A nanobody against a Pseudomonas DUF4087 domain-containing protein

The starting design is a 118-residue nanobody that meets its target, a DUF4087 domain-containing protein from Pseudomonas, with all three CDRs and part of its framework. Every structure and binding outcome here is a computer prediction, not a measurement.

Target: MRLFRISGSVALLTVSLTSLANAAQPAEERLCGWYENSAPRVINLIDHEGSWKIATADGYNAPGQKPVFRSSQWIRTNGDYGYGCACVSGELDEQTHTVNAITTATARTLSACRADTTLREPSMLKGKNVVGAIVM

Starting nanobody: EVQLQESGGGLVQAGGSLRLSCAASGSISSYDSVGWYRQAPGKQREVVAVIKRGGSTYYVDSVKGRFTISRDNAKNTVYLQMNSLKPEDTAVYYCNVQTLDPGVPNEWGKGTLVTVSS

Predicted complex (target, then binder):
């Protein structure tokens, strides 16, 4: 009497799907526009939506490296204070319009912001000691 | 204007610890921030940890709970305690001091290499 027993063991390897393990928190966003250092410790990035705080006179200072401008990329409005064109990537607070941290920053040519008609270039007369010359 | 010198880098196994030191040639208390940055091969330099004027701290999310920044103002020294090191922490680590004045450059150290082997 021949009994054939076929023993088929199908080992199903269960692959654990481990997606989303390294999602960035919080999400990184990019702002581009006029980077203005108008006064001691006062820095804003002015994009098409408005002004984003990077540093304030009361001591707020976003961690991260700020953009480094060449002399051709910087407009002086009062001594060394002034503005340039930049992009800043990092953590943003939409509720307070604040840059919470800078991951990367890039200085740009002035023409990059001037070509964008949604941007308003900061006043060149702001903070100047100009006596009666050009007043609008 | 100060000069910065990092020390304490080296080769360490994953899960290990290192303490970085940054000795300043003068007072660092007048800067708007003091901190640590790192640059891995082929990447941009990124912020790791910062002490702001007023004493509050910032950490990038990838190091929170593992790294601790501190300073000793009497010694003009900044520290970075790095625990539970990962291969992804491999980089040159730079000490930095920043001022918010546009005509005054930030000061950087020369860097110290940290290599984390798996």
């Amino acid at each position: 009497m021949r009994l054939f027993r076929i023993s088929g063991s199908v080992a199903l390897l269960t692959v654990s799907l481990t997606s989303l393990a390294n999602a960035a928190q919080p999400a990184e966003e990019r702002l581009c526009g006029w980077y203005e250092n108008s006064a001691p410790r006062v820095i804003n990035l002015i994009d098409h939506e408005g002004s984003w705080k990077i540093a304030t006179a009361d001591g707020y200072n976003a961690p991260g490296q700020k953009p480094v401008f060449r002399s051709s990329q910087w407009i002086r409005t009062n001594g060394d204070y002034g503005y340039g064109c930049a992009c800043v990537s990092g953590e943003l607070d939409e509720q307070t319009h604040t840059v919470n941290a800078i991951t990367t920053a890039t200085a740009r040519t002035l023409s990059a912001c001037r070509a964008d008609t949604t941007l308003r270039e900061p006043s060149m007369l702001k903070g100047k000691n100009v006596v009666g010359a050009i007043v609008m | 204007e100060v000069q910065l010198q990092e020390s304490g880098g080296g080769l360490v196994q994953a899960g290990g610890s290192l303490r970085l030191s940054c000795a300043a040639s003068g007072s660092i208390s007048s800067y708007d921030s003091v901190g640590w940055y790192r640059q891995a091969p082929g990447k941009q330099r990124e912020v790791v940890a910062v002490i702001k004027r007023g004493g509050s701290t910032y950490y990038v999310d990838s190091v929170k709970g593992r790294f601790t920044i501190s300073r000793d103002n009497a010694k003009n020294t900044v520290y970075l305690q790095m625990n539970s090191l990962k291969p992804e922490d491999t980089a040159v680590y730079y000490c930095n001091v920043q001022t918010l004045d546009p005509g005054v450059p930030n000061e950087w150290g020369k860097g110290t290499l940290v290599t984390v082997s798996s």

Numbering is sequential along each chain, not an antibody scheme. In CDR3, Leu100 sits against target Arg41, Ile43, Ala55 and Asn61, and Pro102 against target Asn37, Asp80 and Tyr81. Asp32 in CDR1 forms a salt bridge with target Arg41, while framework Tyr37 and Val47 cover target Gly64. Substitutions are always in the nanobody, and each candidate is compared with the parent sequence, the best design so far.

With L100H and G103Y, the predicted grip on the target loosens. No reliable pose emerges. Histidine makes the well-packed position 100 more polar, and tyrosine adds bulk where glycine only grazed target Asp80; either could be responsible.

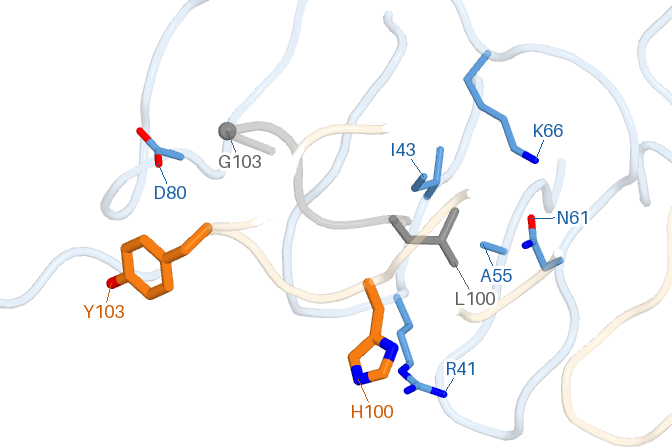
L100H and G103Y laid onto the parent's pose near target Arg41, Ile43 and Asp80, with old side chains gray, new ones orange and target residues blue. Each close-up shows one of several predicted models, with close polar atoms joined by dashes; the text goes by what most predictions agree on, which may be fewer bonds.

The model places D32L with R53D below the parent sequence. Again the pose is uncertain. Replacing Arg53 removes a like charge near target Arg41, but Leu32 cannot make the salt bridge, and that may matter more.

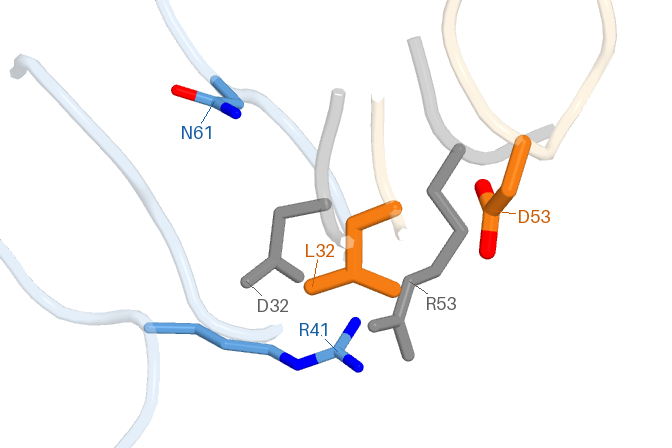
D32L and R53D laid onto the parent's pose beside target Arg41 and Asn61.

With K52T and D101N installed, the nanobody is predicted to be a far better binder, and both carry forward. Position 52 remains marginal, near target Asn61. Asn101 gives up the aspartate's hydrogen bond to target Tyr81, while Pro102 gains target Trp74. Removing a negative charge near target Asp80 plausibly helps, though neither substitution is tested alone.

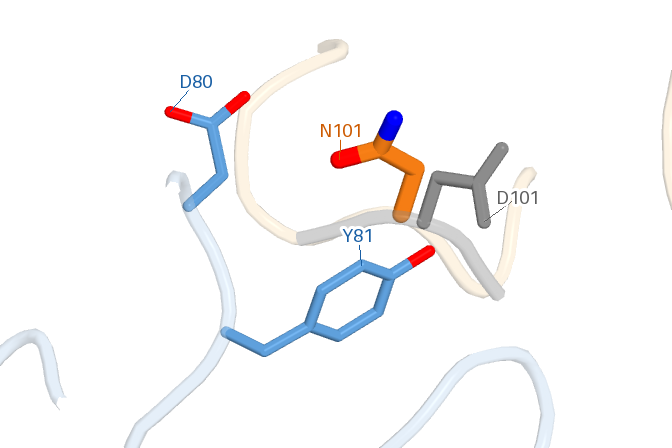
D101N beside target Asp80 and Tyr81.

Calculations indicate that T52K, N101I, P102V and G103L together disfavor complex formation. Val102 reaches target Tyr35 and Phe69, and Leu103 lies against target Trp74. However, hydrogen bonds from Gln44 to target Thr104 and from Gln98 to the target's Gly64 backbone disappear. The extra hydrophobic contact seems not to compensate.

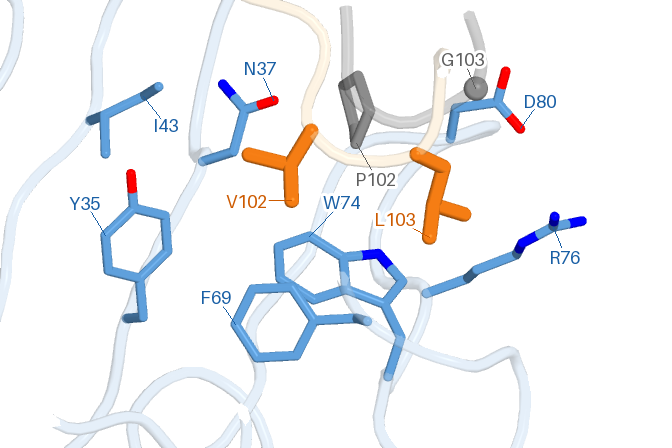
P102V and G103L among target Tyr35, Asn37, Phe69, Trp74 and Asp80.

The modelled grip of the N106T variant loosens. Asn106 has no lasting contact, whereas threonine packs against target Gln65 and hydrogen-bonds to it. Meanwhile Gln44 loses target Thr104, and Pro102 leaves target Asp80 and Tyr81. A new hydrogen bond evidently need not improve the whole interface.

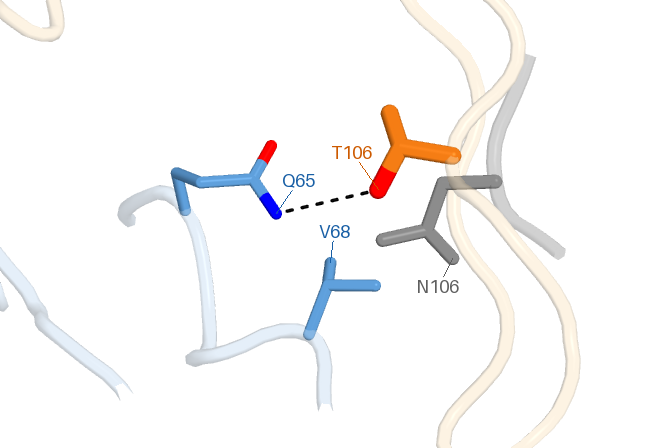
N106T beside target Gln65 and Val68.

G103N alone is computed to fall far below the parent sequence. Asparagine rests on target Trp74 and hydrogen-bonds to it, but the pose shifts and Pro102 loses target Asp80 and Tyr81. In this background, the loop may be unable to accept the side chain without moving.

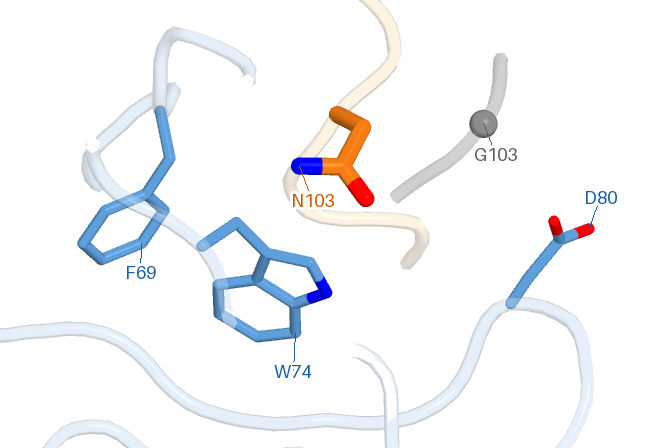
G103N near target Phe69, Trp74 and Asp80, with the parent laid onto the new pose.

With R53S installed, we expect an about equivalent binder, so the parent stays. Serine removes the like charge near target Arg41 and only brushes that residue, while Gln98 loses its bond to target Gly64. The repulsion may never have cost much.

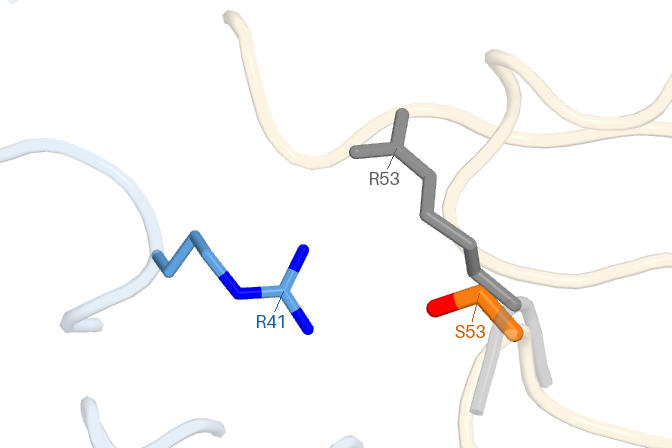
R53S beside target Arg41.

Calculations indicate that L100E strongly disfavors the complex. No dependable pose remains. Glutamate might seem a partner for target Arg41, but leucine also packs on target Ala55 and Asn61, and partly burying a carboxylate there is probably costly.

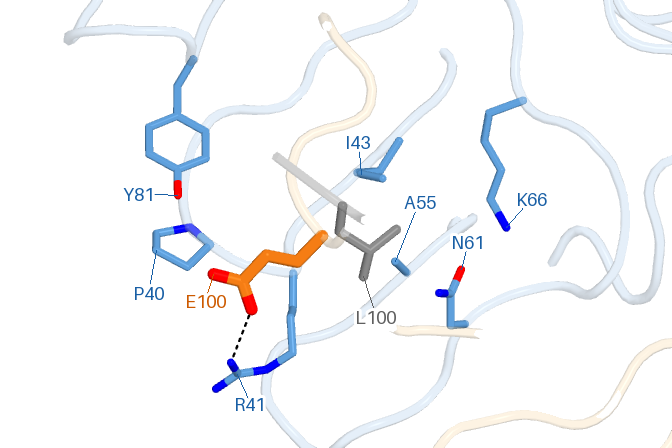
L100E among target Arg41, Ile43, Ala55, Asn61 and Lys66.

Combining R53S, N101E, P102V and N106D loosens the predicted grip. Val102 keeps proline's partners, but Ser53 and Glu101 hold no persistent contact, and Asp106 just skims target Gln65. Returning an acid near target Asp80 is a plausible, unisolated liability.

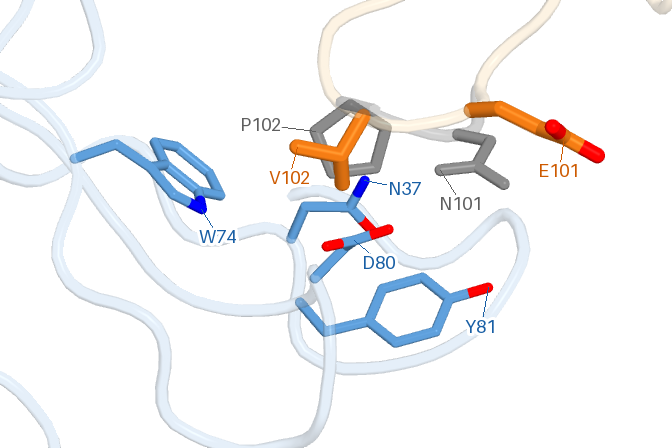
P102V and N101E near target Asn37, Trp74, Asp80 and Tyr81.

The model puts S33P, R53K, Q98L and G103L together far below the parent sequence. Positions 33 and 53 contribute little. Leu103 packs against target Phe69, Trp74 and Asp80, but Pro102 leaves target Asn37 and Asp80. Leu98 trades glutamine's hydrogen bond to the target's Gly64 backbone for packing on target Gln65, possibly a poor exchange.

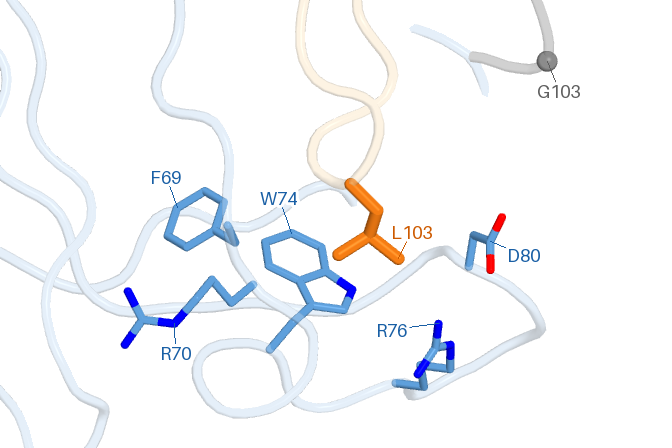
G103L near target Phe69, Trp74 and Asp80, with the parent laid onto the new pose.

With R53W, Y58M, N101L and P102R installed, the nanobody is expected to bind far more weakly. It finds no convincing pose. Tyr58's ring had covered target Pro63 and Ala101, and arginine puts a long, charged chain where proline fitted against target Trp74. The individual costs cannot be separated.

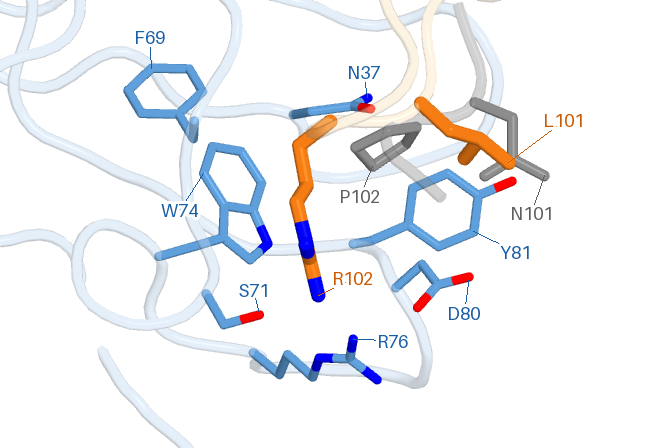
P102R and N101L near target Asn37, Trp74, Asp80 and Tyr81.

Calculations indicate that S33Y, Y58P, L100E and G103R strongly disfavor association. The pose is unresolved here too. L100E alone is already damaging, so this candidate says little about the others, although proline also removes Tyr58's aromatic packing.

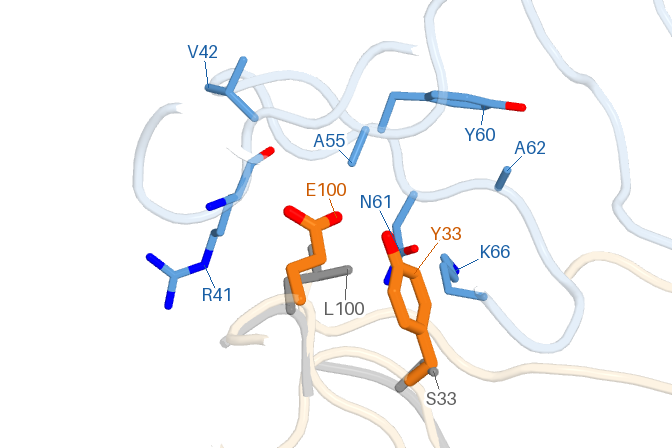
L100E and S33Y laid onto the parent's pose near target Arg41, Ala55 and Asn61.

With S30G, R53S, G103N and N106T, the predicted grip tightens, and all four enter the parent sequence. Asn103 lies on target Trp74 and Thr106 hydrogen-bonds to target Gln65. Gln98 bonds to the target's Lys66 backbone, and Leu100 adds target Ile43 and Lys66.

This is surprising, because G103N and N106T each lose ground alone, R53S is neutral, and position 30 makes no lasting contact. Pro102 again leaves target Asp80 and Tyr81, so that loss is not decisive in itself. The substitutions may jointly let CDR3 settle differently, but the contacts do not show how.

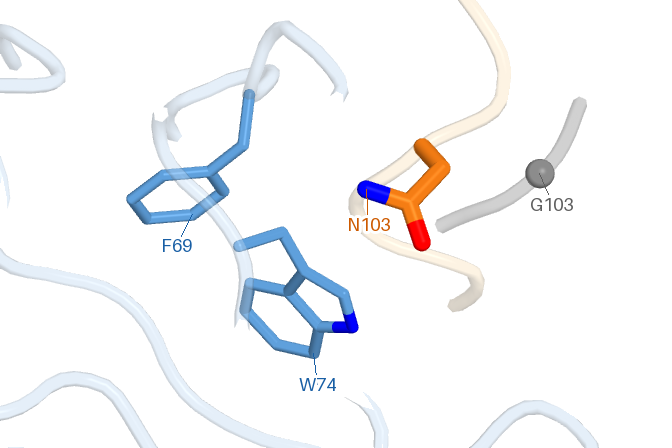
G103N beside target Phe69 and Trp74, with the parent laid onto the new pose.

The model places D32T with N103D far below this new parent. No credible pose survives. Threonine removes the salt bridge to target Arg41, and aspartate brings charge against target Trp74, near Asp80. Both changes could hurt.

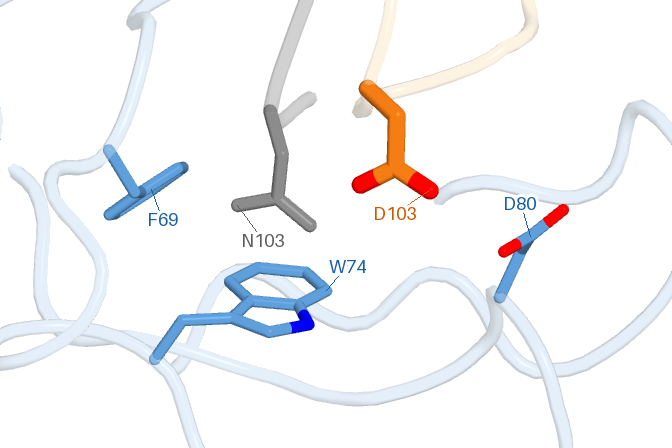
N103D laid onto the parent's pose near target Phe69, Trp74 and Asp80.

With T52S and P102V installed, we predict a much poorer binder. Position 52 loses only a glancing contact with target Asn61. Pro102 in this parent packs on target Tyr35, Asn37, Phe69 and Trp74, with a backbone hydrogen bond to Phe69; valine keeps only the Phe69 and Trp74 packing. Asn103 also leaves target Trp74, though Asn101 gains a bond to target Asp80. Proline's ring probably holds the loop in shape.

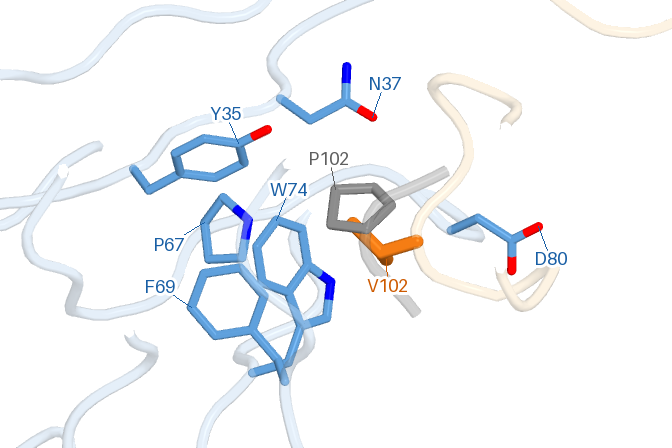
P102V among target Tyr35, Asn37, Phe69 and Trp74.

Calculations indicate that N103M favors complex formation, and it is kept. Methionine retains target Trp74 and extends to Ser71 in a target helix. Its flexible, nonpolar chain likely suits the indole surface better than an amide does.

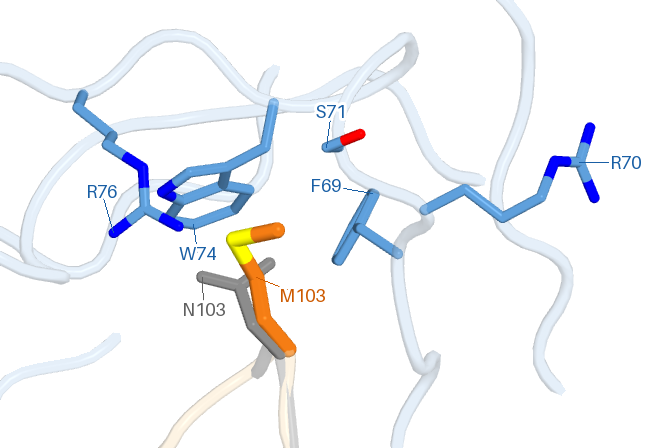
N103M beside target Phe69, Ser71 and Trp74.

That candidate is the best overall. It carries S30G, K52T, R53S, D101N, G103M and N106T, has a confidently modelled interface, and is predicted to bind far better than the start.

Final nanobody: EVQLQESGGGLVQAGGSLRLSCAASGSISGYDSVGWYRQAPGKQREVVAVITSGGSTYYVDSVKGRFTISRDNAKNTVYLQMNSLKPEDTAVYYCNVQTLNPMVPTEWGKGTLVTVSS

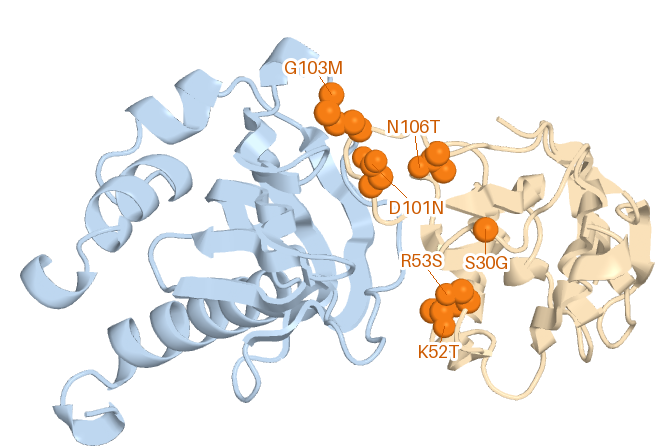
The final complex, with the target pale blue, the nanobody pale orange and side chains that differ from the start as orange spheres.

For this target, the predictions favor a mostly nonpolar CDR3 tip: leucine at 100 against target Arg41, Ile43, Ala55 and Lys66, proline at 102 against target Tyr35, Asn37, Phe69 and Trp74, and, in the final background, methionine at 103 on target Trp74. Neutral polar side chains complete the fit, with Asn101 bonding to target Asp80, and Gln98 and Thr106 to the target's Gly64–Lys66 loop. Tyr37, Val47, Val50 and Tyr58 cover target Pro63 and Gly64, and Asp32 supplies the acid for target Arg41.

The predictions argue most clearly against glutamate at 100. On evidence from combined substitutions, they also discourage acids at 101 or 103 and replacing Asp32, Tyr58 or Pro102. Added contacts are a poor guide by themselves, and substitutions at 103 and 106 need judging in the sequence that will carry them.